# Tuning a helical minibinder against an Lrp/AsnC family regulator

The binder covers a patch of strands, helices and loop on an Lrp/AsnC family transcriptional regulator from Microbacterium. Two helices of the 80-residue minibinder lie across this largely hydrophobic surface. All structures and binding effects described here come from computation rather than from experiments.

Target sequence: MVALDETDRAILEELRHDARASMTAIADAVHISRAGAHARIKRLTDAGVITGYSVRTDPVLLGHHASAYVTLAIEQATWQAVSERLRSIPEIEHMALVGGDFDVILLVRANDARDLRRIVLEDIQAIPSIRSTKTTLIFEDYPRN

Starting binder: SWWELVDEFYRLEFQYLELKAKVKKRGSPKAERLLREAQRYLAEIVRMLNNGADPEEIKRLFRELRRVIRELKREVKRLQ

The predicted pose of the binder on its target:
């Protein structure tokens, strides 16, 4: 387990705010040398605290016009196989095992309702261990900044 | 079918989002009122879809929402 000090946490917060910040800007913001910031970021990356960098996007402007949470009931002891099949479905943005009954919640981003229907009825429900699904449509997302 | 109603919901939501963006740039008290009314209909329709409500009740709300969207489109065009 990696121990994070206050400087490490400040660096992570700067990167959360602006992942494109220069090493000089990060070092200045947290009041350490540029070499110190570089070493800390390398250590955080090597330890797996920083897993990567990404962009935040608007699903609607990307053409994802139909989003839903899909709740699954699965057969006991099948999560590993189910999860591997679910990972092959690119429209699943996130998945979580949410209880002792092996319930799973997925966030699905589809281009439109026809694609959402296909993903639910043909891609997800075709997985043998799934006993049932429930689709809850999303009207508006309220993401955190 | 339920999926046909889902399709109509997302089509109308997309029109609502386009109109919302236009009202944000150049609006009026009437446009803002109509935008809020459209949002209320969309919220009720999605709730009914998620709860398996009677399709005829959902279709009635779609007719009302389409009326509001038409009125909002006219107001947005007037503001051009």
């Amino acid at each position: 387990m990696v121990a994070l000090d206050e400087t490490d946490r400040a660096i992570l917060e700067e990167l959360r705010h602006d992942a494109r910040a220069s090493m000089t800007a990060i070092a200045d913001a947290v009041h350490i040398s540029r070499a110190g910031a570089h070493a800390r970021i390398k250590r955080l990356t090597d330890a797996g605290v920083i897993t990567g960098y990404s962009v935040r996007t608007d699903p609607v402007l990307l053409g994802h016009h139909a989003s839903a949470y899909v709740t699954l009931a699965i057969e006991q002891a099948t999560w590993q196989a189910v999860s591997e099949r679910l990972r092959s479905i690119p429209e699943i943005e996130h998945m979580a095992l949410v209880g002792g009954d092996f319930d799973v919640i997925l966030l699905v981003r589809a281009n439109d309702a026809r694609d959402l229907r296909r993903i639910v009825l043909e891609d997800i429900q075709a997985i043998p261990s799934i006993r049932s699904t429930k689709t809850t449509l999303i009207f508006e997302d309220y993401p955190r900044n | 079918s339920w999926w046909e109603l889902v399709d109509e919901f997302y089509r109308l939501e997309f029109q609502y989002l386009e109109l919302k963006a236009k009202v944000k740039k150049r609006g009026s008290p009437k446009a803002e009122r109509l935008l809020r009314e459209a949002q209320r209909y969309l919220a009720e329709i999605v709730r009914m879809l998620n709860n398996g409500a009677d399709p005829e009740e959902i279709k009635r709300l779609f007719r009302e929402l389409r009326r509001v969207i038409r009125e909002l489109k006219r107001e947005v065009k007037r503001l051009q």

The binder's first helix runs from the target's helical Ala113 to Val120 region, past the strand at His65 to Ser67, toward Val60. Both binder helices touch the target's Leu137, on another strand, and Phe139, in the following loop. Below, residues numbered up to 50 are the binder's, and those from 60 onward are the target's. Each mutant is made from the running best and compared with it.

## 1. Y10S, V46Y, N50Y

With Y10S, V46Y and N50Y, predicted affinity decreases sharply. All three original residues touch the target's Leu137, and Tyr10 and Asn50 also hydrogen-bond to target backbone. The mutant has no reliable modelled pose. Shrinking one side chain while enlarging two may spoil the fit around Leu137.

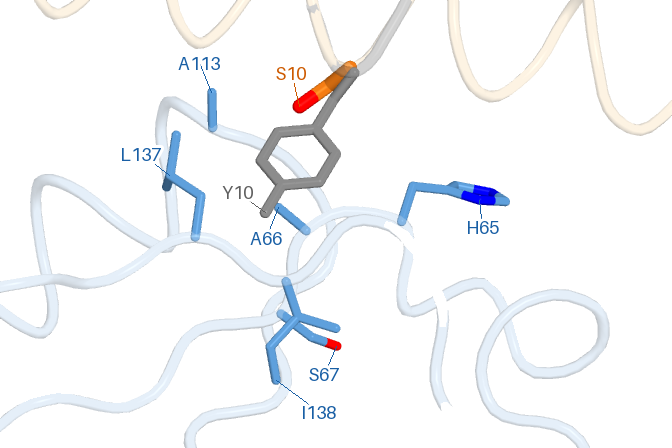
Y10S near target His65, Ser67 and Leu137, with the mutant laid onto the earlier pose (old side chain gray, new orange, target blue). In every panel, a dashed line is a polar contact in that particular model; the description keeps to bonds found in a majority of the models.

## 2. F9V, E13Q, F14Y

The combination F9V, E13Q and F14Y is predicted to bind worse. Gln13 trades packing on the target's Phe139 for a hydrogen bond to its backbone. Val9 loses Phe139, and Tyr14 does not hold Phe14's contacts with Val60 and His65. The lost packing probably outweighs the new bond.

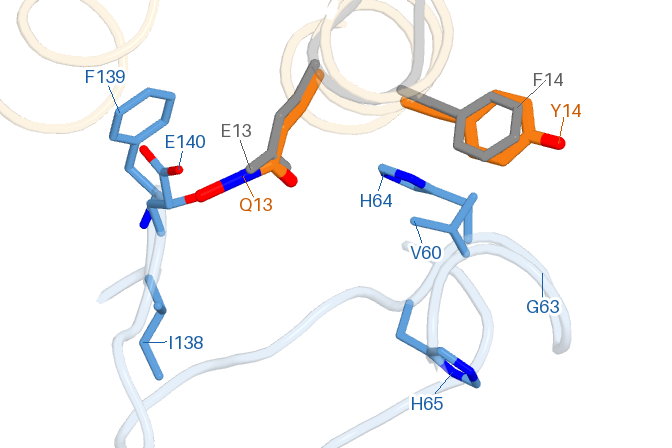
E13Q and F14Y beside target Val60, His65 and Phe139.

## 3. W3E, Y10W, E13L

Together, W3E, Y10W and E13L are computed to be unfavorable. The binder adopts a different pose. Glu3 makes no lasting contact, while Trp10 leaves the strands for the target's Leu116 and Arg117, formerly covered by Trp3. Leu13 moves from Phe139 to Ala113 and Leu137. The new large ring seems a poor substitute for the one removed.

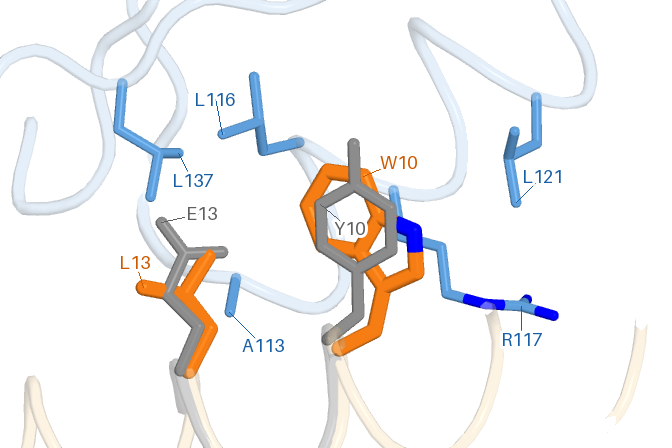
Y10W and E13L near target Ala113, Leu116, Arg117 and Leu137, with the old binder laid onto the new pose.

## 4. A43R

The swap A43R is predicted to be neutral. On the second helix, arginine rests against the target's Phe139 just as alanine does, suggesting spare room but little to gain. The starting design remains the running best.

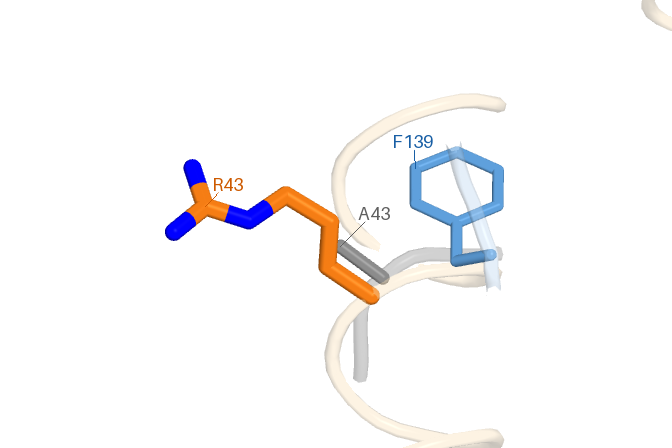
A43R next to target Phe139.

## 5. F9N, E13N, L49Q

Predicted affinity is lower with F9N, E13N and L49Q. Both asparagines still touch the target's Phe139, but Gln49 lets go of Leu137. Tyr10 shifts toward Leu116, losing His65 and its hydrogen bond to Ile138. Polar amides probably cover this greasy surface less well than phenylalanine and leucine.

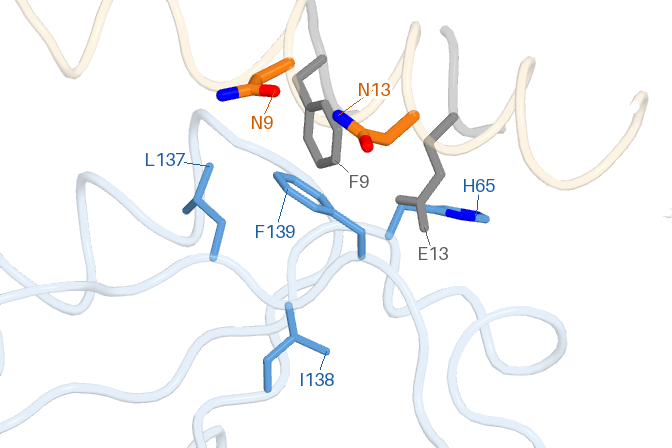
F9N and E13N near target Leu137, Ile138 and Phe139.

## 6. E13R

E13R is predicted to be beneficial. Glu13 only packs against the target's Phe139, whereas Arg13 also hydrogen-bonds to its backbone. Arginine's long stem and hydrogen-donating tip plausibly let it do both, and its charge may suit the nearby Glu140. Although Tyr10 loses its bond to Ile138, this mutant becomes the running best.

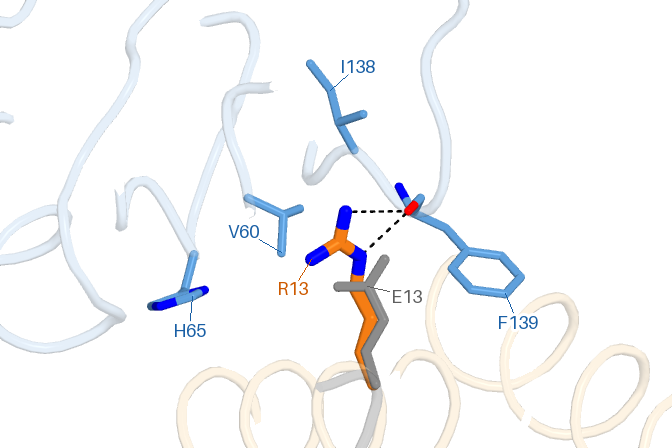
E13R beside target Ile138 and Phe139.

## 7. L49F

With L49F, the design is predicted to bind worse. Phe49 keeps leucine's contact with the target's Leu137, but Trp2 and Asn50 lose theirs. Phe9 gains Leu137 and Ile138, and Tyr10 slides from His65 toward Leu116. The larger ring appears to displace its neighbors.

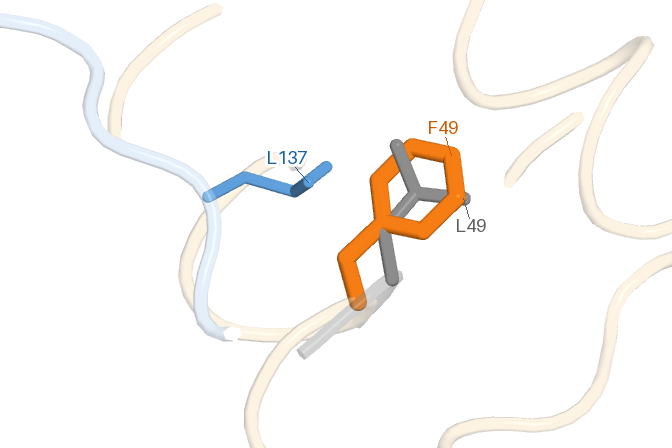
L49F against target Leu137.

## 8. W3M, F14M, A43M

The swaps W3M, F14M and A43M are computed to be strongly unfavorable. Trp3 covers the target's Leu116, Arg117, Val120 and Leu121. Met3 keeps only Arg117 of these, turning toward Ala113 and Arg114. Met14 retains Val60 but loses His65, and Met43 stays on Phe139. New backbone hydrogen bonds from Asp7 and Tyr10 apparently cannot repay the lost hydrophobic coverage.

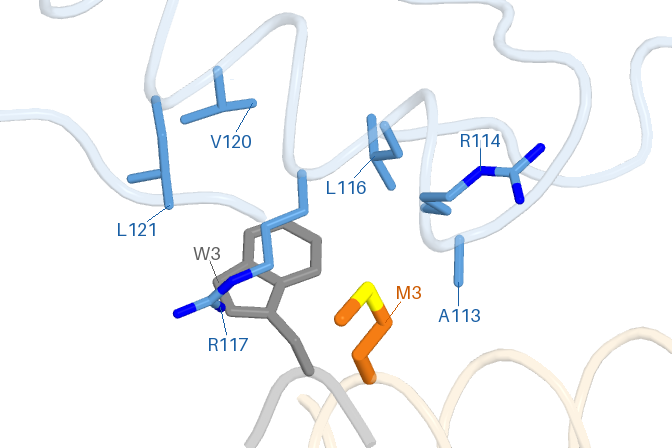
W3M near target Ala113, Arg117, Val120 and Leu121.

## 9. W3E, F14H, A43W

Predicted affinity decreases steeply with W3E, F14H and A43W. Glu3 forms a salt bridge with the target's Arg117 but abandons Leu116, Val120 and Leu121. His14 only grazes Val60, Trp43 remains on Phe139, and Tyr10 loses Leu137. An exposed charge pair is probably worth less than the packing given up.

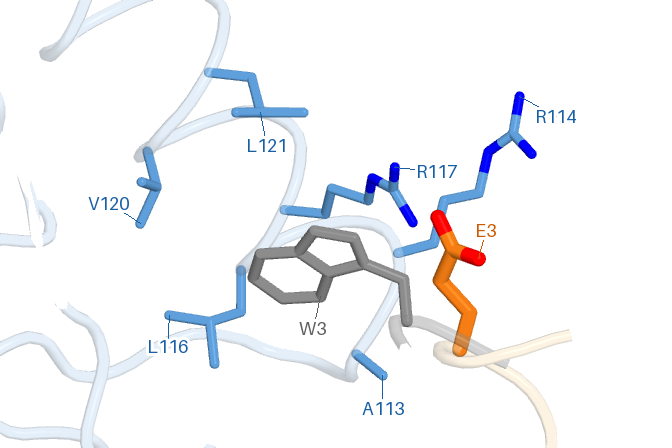
W3E near target Arg114, Leu116, Arg117 and Val120.

## 10. W3M, R13Y, V46M

The mutant carrying W3M, R13Y and V46M is predicted to bind much worse. It replaces the ring on the target's helix, the arginine bonded to Phe139, and the valine spanning Leu137 and Phe139. No dependable pose emerges, so contacts cannot tell us which swap matters most.

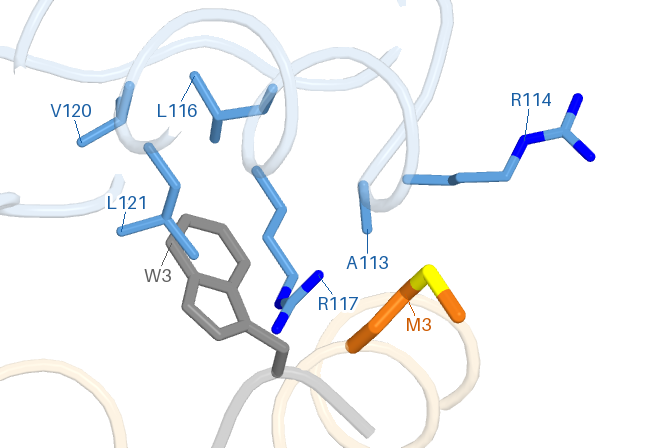
W3M with target Leu116, Arg117, Val120 and Leu121.

## 11. D7F, F14W, V46M

D7F, F14W and V46M are jointly predicted to be deleterious. Phe7 extends beyond the target's Ala113 to Arg114 and Arg117, and Met46 adds Ile138. However, Trp14 loses Val60 and His65, Trp3 loses Leu121, and Tyr10 loses His65 and its bond to Ser67. The added bulk seems to cost established contacts.

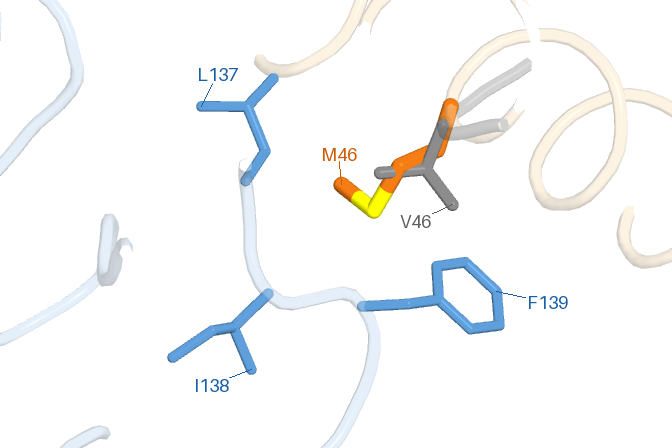
V46M beside target Leu137, Ile138 and Phe139.

## 12. L17F

L17F leaves predicted affinity about the same. Leu17 touches the target's Val60, whereas Phe17 turns to Phe139 and Glu140, and Tyr10 loses His65. This looks like an even exchange, and the swap is not kept.

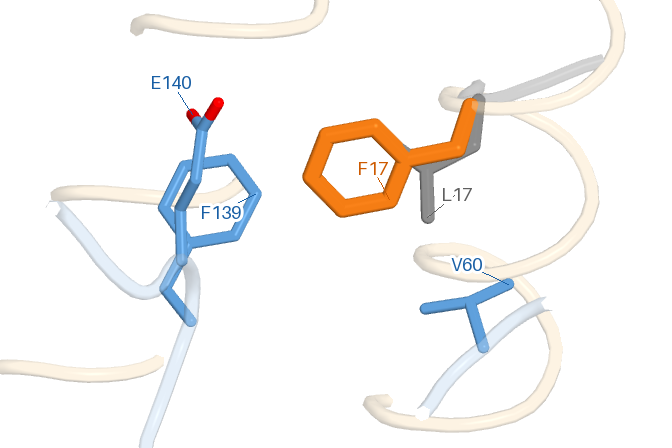
L17F among target Val60, Phe139 and Glu140.

## 13. Y10F

Y10F is predicted to be neutral. Removing the hydroxyl ends the hydrogen bond to the target's Ser67, yet the ring still sits on His65, Ala66 and Leu137. Trp3 loses Val120 and Leu17 loses Val60. The ring probably does most of this position's work. The running best keeps Tyr10.

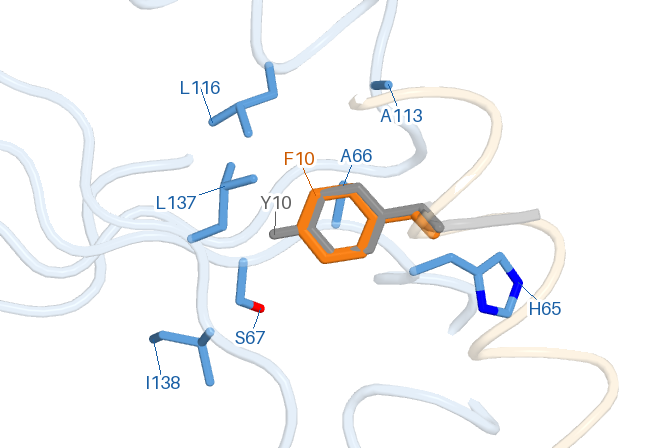
Y10F near target His65, Ala66, Ser67 and Leu137.

## 14. D7E, F9M, Y10L

With D7E, F9M and Y10L, predicted affinity is far lower. Glu7 keeps the target's Ala113, but Met9 leaves Phe139 and merely brushes Leu137. Leu10 touches Ala66 and Ala113, giving up His65, Leu137 and the Ser67 bond. Tyr16 also loses Phe139. Removing both rings likely leaves the center of the site poorly covered.

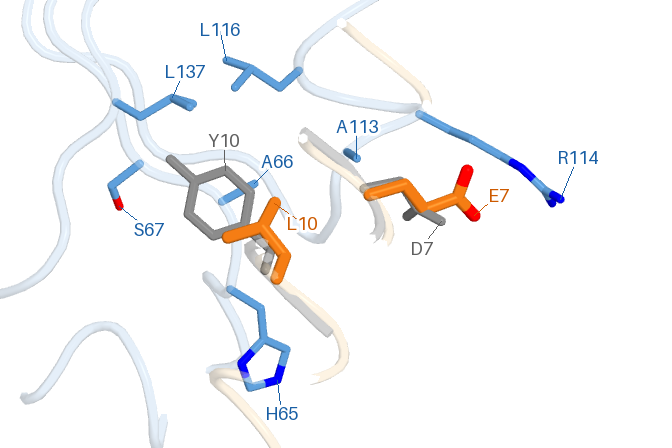
Y10L and D7E near target Ala66, Ala113 and Leu137.

## 15. Y10F, F14L, Q39K

For Y10F, F14L and Q39K, predicted affinity increases. Phe10 holds the target's Ala66 and Leu137 but not His65 or Ser67, while Leu14 keeps His65 and releases Val60. Lys39 preserves glutamine's packing on Phe139 and adds a salt bridge to Glu140. Since Y10F alone is computed to be neutral, that bridge is a plausible source of the gain, though neither F14L nor Q39K is tested separately. This mutant becomes the running best.

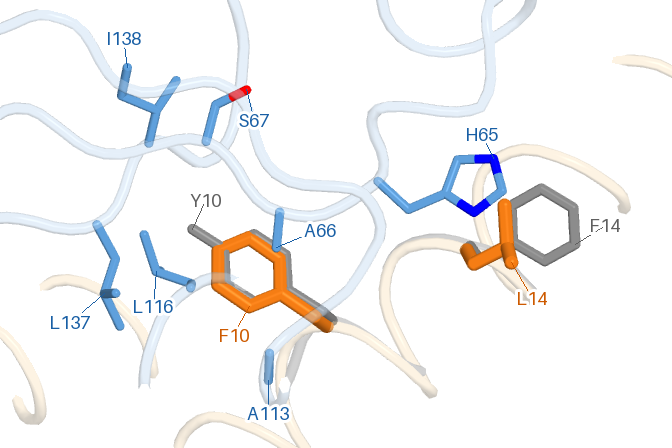
Y10F and F14L near target His65, Ala66 and Leu137.

## 16. W2I, R13W, L14S

The set W2I, R13W and L14S is predicted to be strongly deleterious. Ile2 loses tryptophan's hold on the target's Thr135 and Leu137. Trp13 lies against Phe139 and Glu140 without arginine's backbone bond, and Ser14 scarcely reaches His65. Trp3 also loses Val120, and Tyr16 loses Phe139. The interface appears to loosen at both ends.

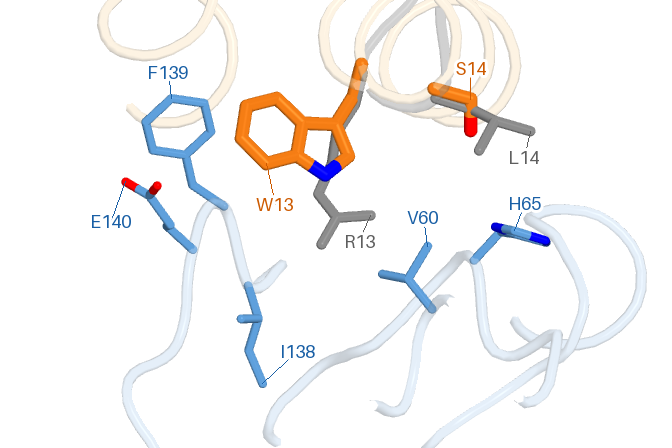
R13W and L14S near target His65, Phe139 and Glu140.

## What this target wants from a binder

The best design overall is mutant 15, carrying Y10F, E13R, F14L and Q39K. It is predicted to bind far better than the start, with a confidently modelled interface.

Final binder: SWWELVDEFFRLRLQYLELKAKVKKRGSPKAERLLREAKRYLAEIVRMLNNGADPEEIKRLFRELRRVIRELKREVKRLQ

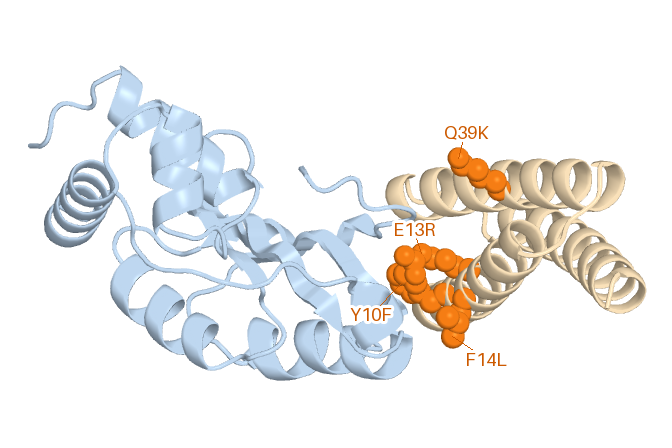
The final complex, with the target pale blue, the binder pale orange and side chains that differ from the start as orange spheres.

The predictions favor broad hydrophobic coverage. Binder Trp3 spans the target's helix from Leu116 to Leu121, Trp2 covers Thr135 and Leu137, and Phe9 meets Phe139. Position 10 suits phenylalanine or tyrosine over Ala66 and Leu137, and position 14 suits leucine or phenylalanine beside His65. On the second helix, Val46, Leu49 and the backbone-bonding Asn50 surround Leu137. Most of these preferences are inferred from combined swaps.

Near the target's Phe139 and Glu140, the predictions favor long, positively charged side chains that pack while adding a polar interaction. Arg13 is the clearest case, and Lys39 fits the pattern. Positive charge is not enough everywhere: Arg43 makes no predicted difference, nor does a ring at position 17.

The predictions argue against enlarging Leu49 to phenylalanine, and against combinations that strip the rings from positions 2, 3, 9 or 10. Here, new salt bridges and hydrogen bonds look most useful when the packing beneath them survives.